Scientist: What is the target, and where does the nanobody sit on it? These are the sequences I'm starting from, each numbered sequentially along its chain.
Target, a DUF2493 domain-containing protein from Actinomycetes, possibly one domain of it: MTTPRVLVTGSRTWTDTTVIRDALAKIWQWRPDTVLVTGACPRGADRLAEECWTHWGGQIEQWLADWDRHGRAAGFRRNEHMVAAGADYCLAFIHDNSRGATHCAQAAQRAGIHTVIHRNCHSSTTKD
Starting nanobody: QVQLQESGGGLVQPGGSLRLSCAASGFTISNGVMGWFRQAPGKEREFVAASLTVSGITNYADSVKGRFTISTDNAKNTVYLQMNSLNSGDTAVYYCAAPRGGRVRYSDAEFYAYWGQGTQVTVSS

Computed backbone of the complex, before any changes:
């Protein structure tokens, strides 16, 4: 049996740790030897997922963007390479239509990766 | 040019402590992953600890959890391995490592391209 890979993508503004933990817990219960695949963003969904998976002792595979070589396109290029490497599942955590997270999730879907999308939108109701 | 230089190895009694240092040049340690590996005579190189330096998350081999601590000093571009409660099973040459870039699995030596010369740690009674 091959070691499973779960691709995590998400907004750098994602803050809901419980949603991420609950989604990852299902993967952990299925196969704790699963490799968590992330884009290594220092904030948001990537960071929260890495913290959770590391706390449980899981393996992480990071894909580092080459900002020096590709500038602003580095994140999108990294996402395409990350998806092209394949995964058993993609978990996306998208806040306020984040372009990077949306692009990665769509690329995963086009590649035939089973993709679960979690969305939130900051809603504020002003009475004043 | 990437260079990694380990220091701080030596002879220590069981139960003792050592702190290893790895000075990096040619890249900024805060932009990736830094790993510590070790190799005992006649054995394959094995994972010890890693820092996912972009996120600040650390990981350890089961055999060293609770005894070893990886840390970084970004101002000095240096990675440390604090080793406490040493036992004879910790005797090995310890290597600091960094990936070339792109894809890395923190505990798999094959994803690391740059390696220091190693520093010997010997635990003897």
């Amino acid at each position: 049996m091959t070691t499973p890979r779960v691709l995590v993508t998400g907004s750098r503004t994602w803050t809901d740790t419980t949603v991420i933990r609950d989604a990852l817990a299902k993967i952990w219960q299925w196969r704790p030897d699963t490799v968590l695949v992330t884009g290594a963003c220092p904030r948001g969904a990537d960071r929260l997922a890495e913290e959770c998976w590391t706390h449980w002792g899981g393996q992480i595979e990071q894909w580092l963007a080459d900002w020096d070589r590709h500038g602003r396109a580095a994140g999108f290029r990294r996402n395409e390479h990350m998806v092209a490497a394949g995964a058993d599942y993609c978990l996306a955590f998208i806040h306020d239509n984040s372009r990077g997270a949306t692009h990665c999730a769509q690329a995963a879907q086009r590649a035939g990766i089973h993709t679960v999308i979690h969305r939130n939108c900051h809603s504020s109701t002003t009475k004043d | 040019q990437v260079q990694l230089q380990e220091s701080g190895g030596g002879l220590v009694q069981p139960g003792g402590s050592l702190r290893l240092s790895c000075a990096a040049s040619g890249f900024t340690i805060s932009n990736g992953v830094m790993g510590w590996f070790r190799q005992a005579p006649g054995k394959e190189r094995e994972f010890v600890a890693a820092s996912l330096t972009v996120s600040g998350i650390t990981n350890y081999a089961d055999s060293v959890k609770g005894r070893f601590t990886i840390s970084t000093d970004n101002a000095k571009n240096t990675v440390y391995l604090q080793m406490n409660s040493l036992n004879s099973g910790d005797t090995a040459v310890y290597y600091c490592a960094a990936p070339r870039g792109g894809r890395v699995r923190y505990s798999d030596a094959e994803f690391y391209a740059y390696w220091g010369q190693g520093t010997q740690v010997t635990v003897s009674s």

Colleague: The site centres on a target strand, Gln59 to Leu64, where polar, charged and greasy residues alternate. Arg5 and Val35 lie on neighbouring strands, Arg47 and Glu50 on a helix, and Ala40 and Pro42 in a loop. In the starting model, the binder's CDR3 runs along the strand: Gly102 and Val104 make backbone hydrogen bonds with Leu64 and Gln62, while Arg103 and Arg105 form salt bridges with Glu61. CDR2 covers the helix and loop. The structures are modelled, and every effect is computed from interface scores, not measured, so whether any of these designs really binds is unknown.

Scientist: Start in CDR2 and CDR3 together: tyrosine in place of Leu52, and serine in place of Asp108. What happens?

Colleague: The modelled interaction gets much weaker, so the start remains the running best. Leu52 rests against the target's Ile60 and Gln62, and Asp108 only grazes Gln59. Neither replacement has a reliably modelled position, so the contacts can't explain the drop or divide it between the two mutations.

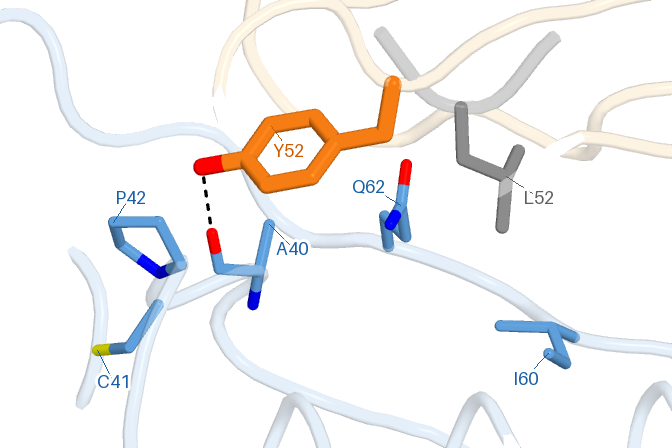
Tyrosine in place of Leu52, near target residues Pro42, Ile60 and Gln62; the old side chain is gray, the new one orange and the target's residues blue. Throughout, dashed lines are the polar contacts of just the one model drawn; only those that persist from model to model count as bonds in the text.

Scientist: Now a single mutation in CDR3, tyrosine in place of Gly101. Does it matter?

Colleague: Yes, the variant scores above the start and becomes the running best. Gly101 makes no lasting contact, whereas Tyr101 lies against the target's Ala65 and Asp66. Val104 also reaches Leu64, although Leu52 loses Ile60 and Tyr106 loses its contacts with Gly58 and Gln59. The likely reason is size: a large aromatic side chain covers surface that glycine leaves bare.

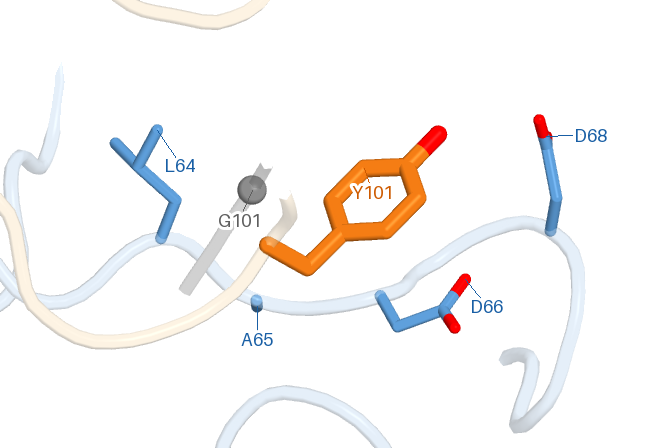
Tyrosine in place of Gly101, with target residues Leu64, Ala65, Asp66 and Asp68.

Scientist: With Tyr101 kept, try two CDR2 mutations: serine in place of Val54 and leucine in place of Ile57.

Colleague: Computed binding barely moves, and neither mutation is carried forward. Val54 touches Pro42; Ser54 instead hydrogen-bonds to the backbone of the target's Ala40. Leu57 keeps Ile57's contacts with Glu50 and Glu51 but gives up Thr54. Perhaps the new polar contact simply offsets the lost ones.

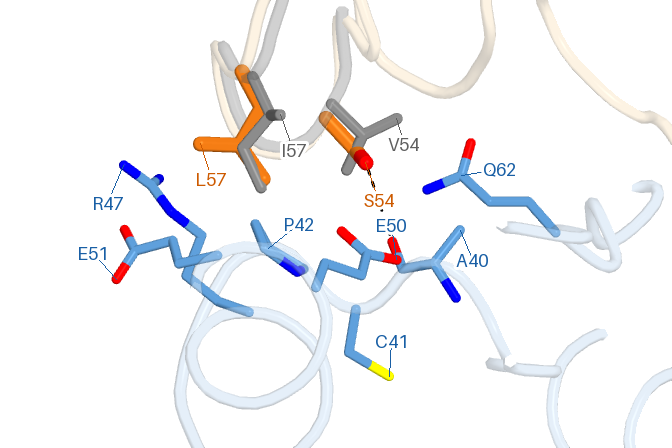
Serine in place of Val54 and leucine in place of Ile57, near target residues Ala40, Pro42, Arg47 and Glu50.

Scientist: Back in CDR3, what about phenylalanine in place of Tyr101 together with tyrosine in place of Arg103?

Colleague: That brings a large predicted loss, and the running best stands. Phe101 no longer holds Ala65 and Asp66. Tyr103 still lies against the target's Glu61 and Trp63, but the salt bridge from Arg103 to Glu61 is gone. Losing a positive charge opposite Glu61 probably hurts, though the pair doesn't show how much each mutation costs.

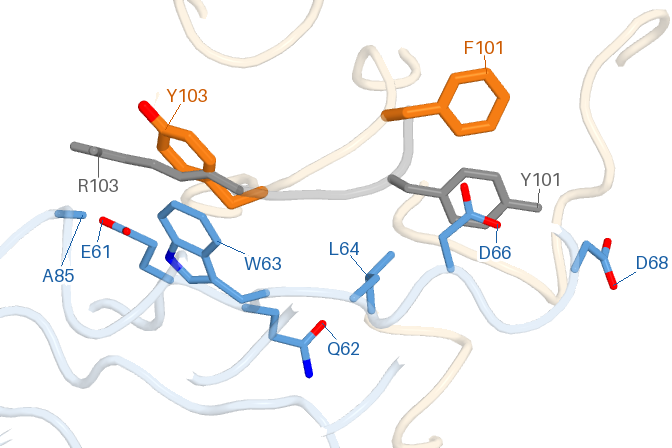
Phenylalanine in place of Tyr101 and tyrosine in place of Arg103, near target residues Glu61, Trp63, Leu64 and Asp66.

Scientist: Position 52 again, this time on its own: asparagine in place of Leu52?

Colleague: This variant scores below the running best, which is unchanged. Leu52 rests on Gln62, while Asn52 only brushes Ala40, Glu50 and Gln62. Nearby, Ser55 loses its hydrogen bond to Glu50. It seems that the greasy contact is lost and no firm polar one replaces it.

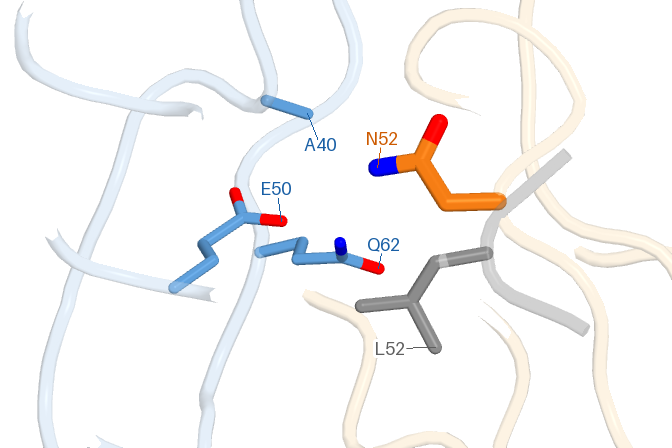
Asparagine in place of Leu52, with target residues Ala40, Glu50 and Gln62.

Scientist: And the same asparagine in place of Leu52, now combined with valine in place of Pro99 at the start of CDR3?

Colleague: Here the modelled interaction gets stronger, and both mutations join the running best. Asn52 now hydrogen-bonds to the target's Gln62, and Val99 settles on Leu64, which Pro99 only skimmed. Val33 reaches Leu64 too. Since Asn52 alone lowers the prediction, Val99 accounts for the difference, at least beside Asn52. A greasy side chain facing Leu64 is a plausible reason.

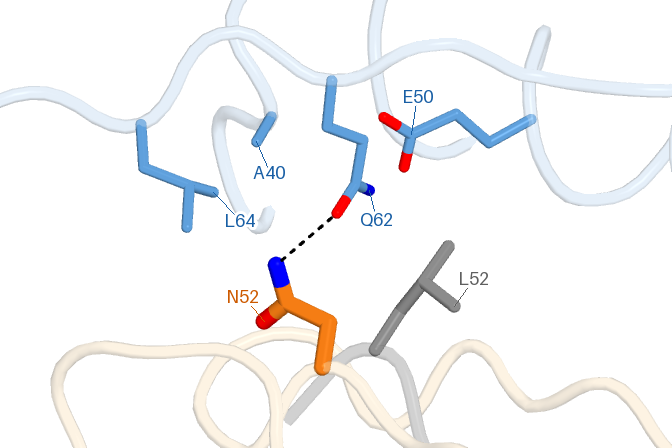
Asparagine in place of Leu52, drawn with target residues Ala40, Glu50, Gln62 and Leu64.

Scientist: Does the charge at position 108 count? Take asparagine in place of Asp108.

Colleague: Apparently not much: the variant scores level with the running best and isn't adopted. Asp108 just skims Gln59, and Asn108 has no lasting contact. With so little at stake there, removing the negative charge would be expected to change little.

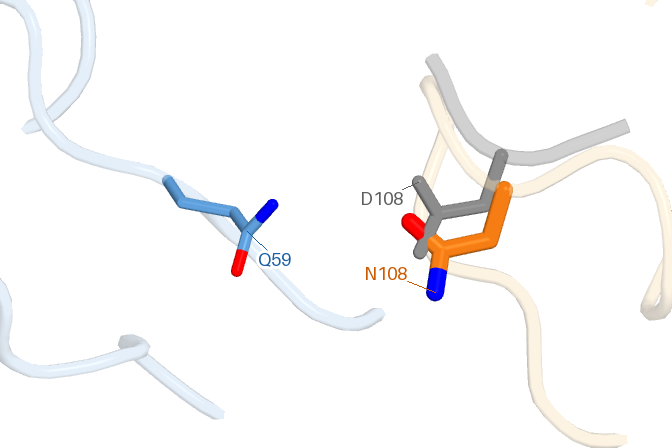
Asparagine in place of Asp108, near target residue Gln59.

Scientist: Next, tyrosine in place of Ser55 in CDR2, with isoleucine in place of Val104 in CDR3.

Colleague: Computed binding goes down sharply, so both are dropped. Ser55 touches Pro42 and Arg47 and makes a backbone hydrogen bond to Arg47. Tyr55 loses its hold on Arg47, turning to Ala40, Cys41 and Pro42. Ile104 keeps Val104's contacts, but Ile57 loses Glu50 and Glu51, and Val99 loses Leu64. The bulk of tyrosine may disturb this part of CDR2, though the mutations aren't separated.

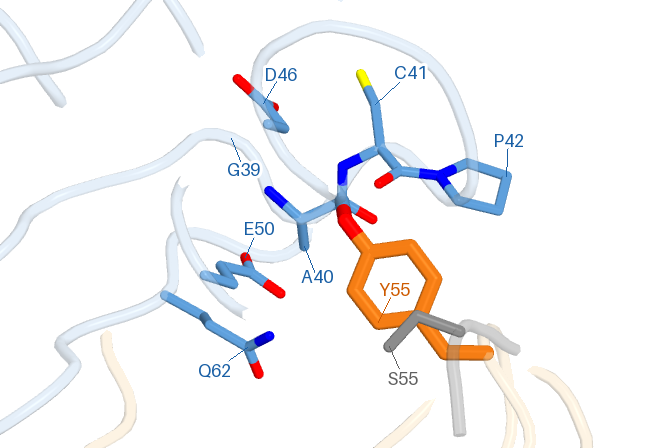
Tyrosine in place of Ser55, near target residues Ala40, Cys41, Pro42 and Glu50.

Scientist: What if leucine in place of Gly32 in CDR1 comes with phenylalanine in place of Arg105 in CDR3?

Colleague: A large predicted loss again, and the running best holds. Gly32 merely grazes Leu64, but Arg105 lies against Val35 and forms a salt bridge with Glu61. Phenylalanine carries no charge to pair with Glu61, which may be part of the cost. Neither new side chain is placed reliably, so that remains tentative.

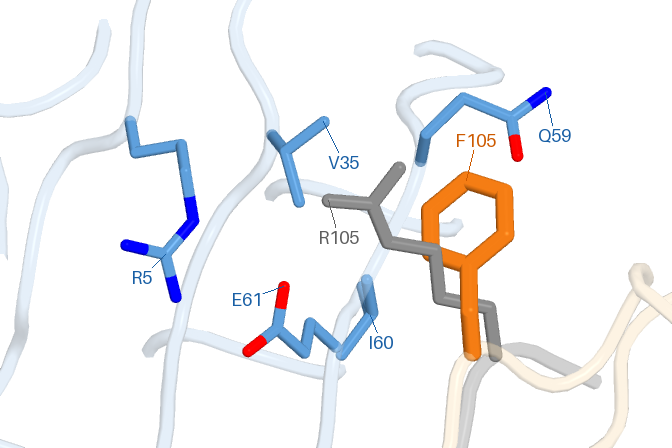
Phenylalanine in place of Arg105, near target residues Arg5, Val35, Gln59 and Glu61.

Scientist: Another CDR3 arginine, then: methionine in place of Arg100?

Colleague: The prediction is essentially unchanged, and Arg100 stays. Both side chains only skirt the target's Leu64 and Ala65. Tyr106 gains Ile60 while Val99 loses Leu64. Arginine's charge seems to earn little here, as it has no firm partner in this model.

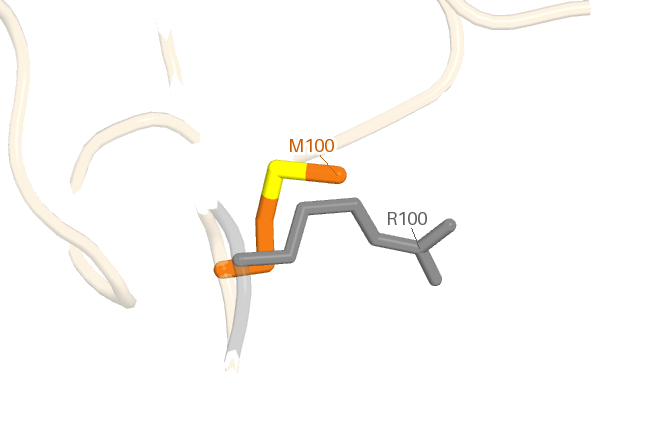
Methionine in place of Arg100, with no target residue close enough to be drawn.

Scientist: Suppose glycine stands in place of Ser55 and asparagine in place of Val99.

Colleague: The variant falls far below the running best and is set aside. Gly55 keeps the backbone hydrogen bond to Arg47 but loses contact with Pro42 and the rest of Arg47. Asn99 hardly meets Leu64, and Asn52 loses its hydrogen bond to Gln62. Polar asparagine probably suits greasy Leu64 less well than valine, but the two mutations share the blame.

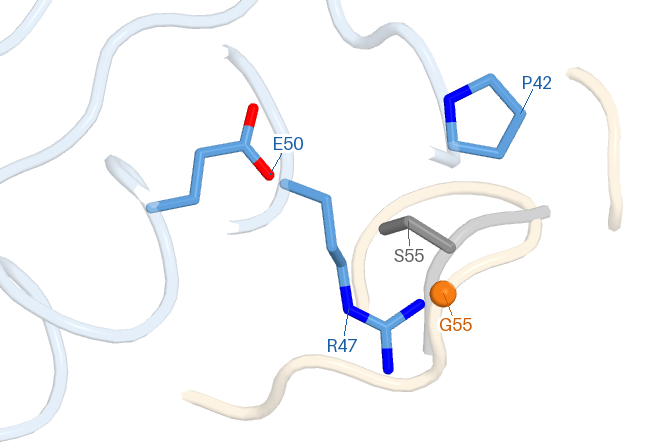
Glycine in place of Ser55, with target residues Pro42, Arg47 and Glu50.

Scientist: Phenylalanine in place of Tyr101 once more, now with arginine in place of Gly102?

Colleague: The modelled interaction gets much weaker, and neither is kept. Phe101 holds Asp66 but not Leu64. Arg102 retains the backbone hydrogen bonding with Leu64, yet Val99 and Val104 both lose their contacts with that residue. A bulky side chain in place of glycine may disturb the neighbouring loop, though Phe101 could contribute as well.

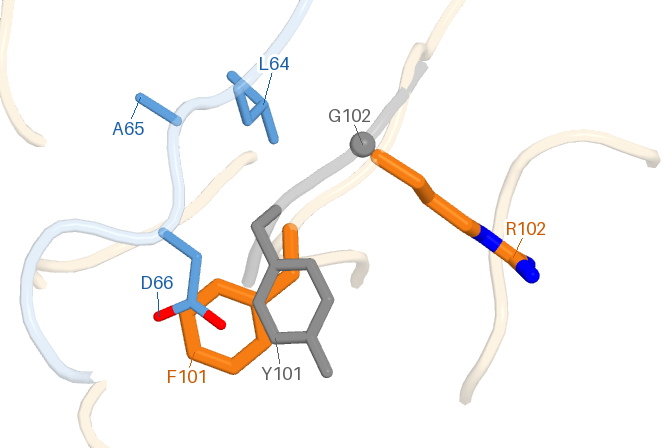
Phenylalanine in place of Tyr101 and arginine in place of Gly102, with target residues Leu64, Ala65 and Asp66.

Scientist: And a different residue at 102: phenylalanine in place of Gly102, plus asparagine in place of Ser107?

Colleague: Another steep predicted drop leaves the running best in place. Asn107 gains a hydrogen bond to Gln59, and Phe102 keeps the backbone pairing with Leu64. Even so, Val54 loses Pro42, Ile57 loses Glu51 and Val99 loses Leu64. Bulk at 102 is again a reasonable suspect, but not an isolated one.

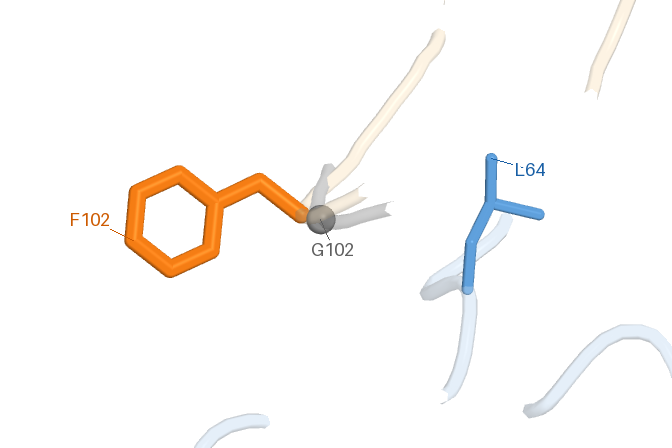
Phenylalanine in place of Gly102, near target residue Leu64.

Scientist: Now histidine in place of Val104 and valine in place of Ser107.

Colleague: Computed binding goes down by a wide margin, and both are rejected. His104 keeps the backbone hydrogen bonding with Gln62 and still touches Leu64, but it loses side-chain contact with Gln62. Val107 makes no lasting contact, and Val99 comes off Leu64. These modest changes don't fully explain so large a fall.

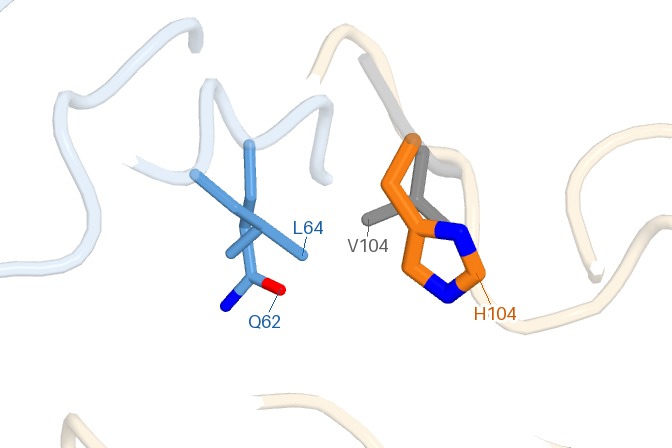
Histidine in place of Val104, near target residues Gln62 and Leu64.

Scientist: Position 103 by itself: threonine in place of Arg103?

Colleague: It scores far below the running best, so Arg103 stays. This time one mutation carries the whole effect. Arg103 lies along Glu61 and Trp63; Thr103 keeps only Trp63. Threonine is short and uncharged, so it probably can't satisfy Glu61. Arg103 also sits near the target's Arg5, a like charge, but removing that clash doesn't rescue the variant.

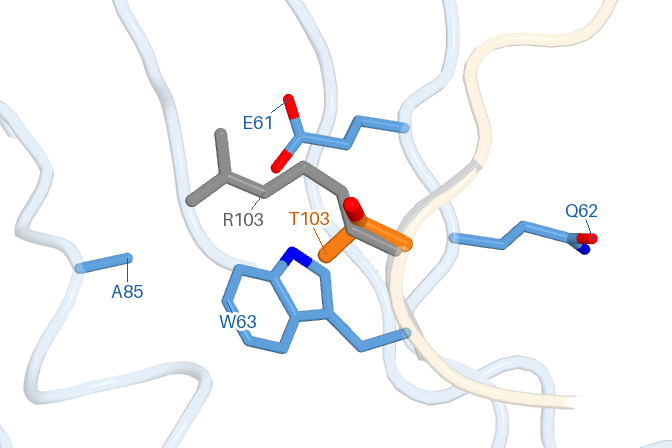
Threonine in place of Arg103, near target residues Glu61, Gln62 and Trp63.

Scientist: Return to the earlier CDR2 pair, serine in place of Val54 and leucine in place of Ile57, now alongside Asn52 and Val99.

Colleague: In this setting the variant scores above the running best, and both mutations are carried forward. The contacts don't show why: Ser54 only grazes Pro42, and Leu57 keeps Arg47 and Glu50 but loses Glu51. The same pair made no real difference before Asn52 and Val99 were present, so its value appears to depend on its surroundings.

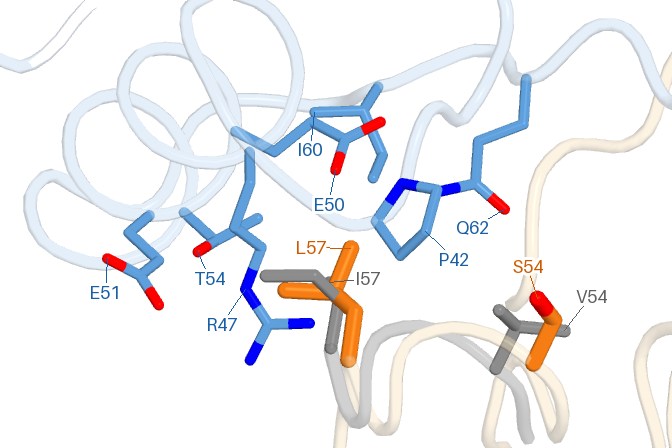
Serine in place of Val54 and leucine in place of Ile57, near target residues Pro42, Arg47, Glu50 and Gln62.

Scientist: So which design finishes as the overall best?

Colleague: The one just described, with Asn52, Ser54, Leu57, Val99 and Tyr101. Its predicted gain over the start is large.
Final nanobody: QVQLQESGGGLVQPGGSLRLSCAASGFTISNGVMGWFRQAPGKEREFVAASNTSSGLTNYADSVKGRFTISTDNAKNTVYLQMNSLNSGDTAVYYCAAVRYGRVRYSDAEFYAYWGQGTQVTVSS

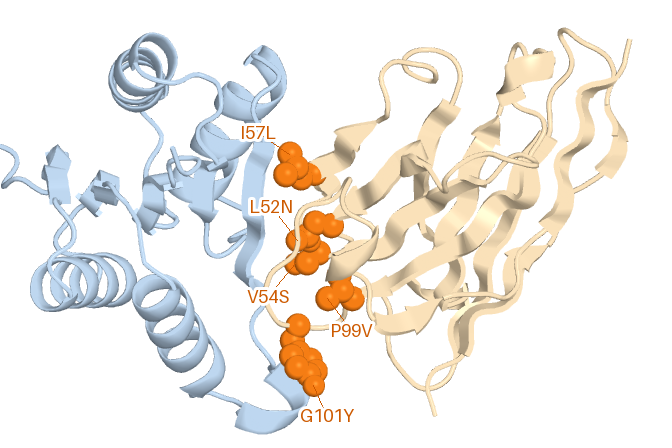
The whole final complex, with the target pale blue, the binder pale orange and the side chains that differ from the start shown as orange spheres.

Scientist: What does this target want from a binder, then?

Colleague: The predictions favor a CDR3 that follows the strand from Glu61 to Leu64. Arg103 has the clearest support: threonine alone costs a lot, so a long, positive side chain facing Glu61 looks valuable. Arg105 also pairs with Glu61 and is worth keeping, though its replacement was tested only with another mutation. At 99, a small greasy residue suits Leu64, and valine helps beside Asn52. At 101, tyrosine clearly improves on glycine; phenylalanine appears only in losing pairs, so its own effect is unknown.

Keeping Gly102 and Val104 is the cautious choice, since every variant that changes either one loses heavily, always with a second mutation. In CDR2, Ser55 deserves the same caution: it is small, it bonds to Arg47, and both tyrosine and glycine appear in poor pairs. Asn52 is favored only together with Val99, and Ser54 with Leu57 only in that later setting. Positions 100 and 108 tolerate the single changes tried, methionine and asparagine. What to avoid, above all, is giving up the positive charge opposite Glu61, or judging a mutation apart from its neighbours.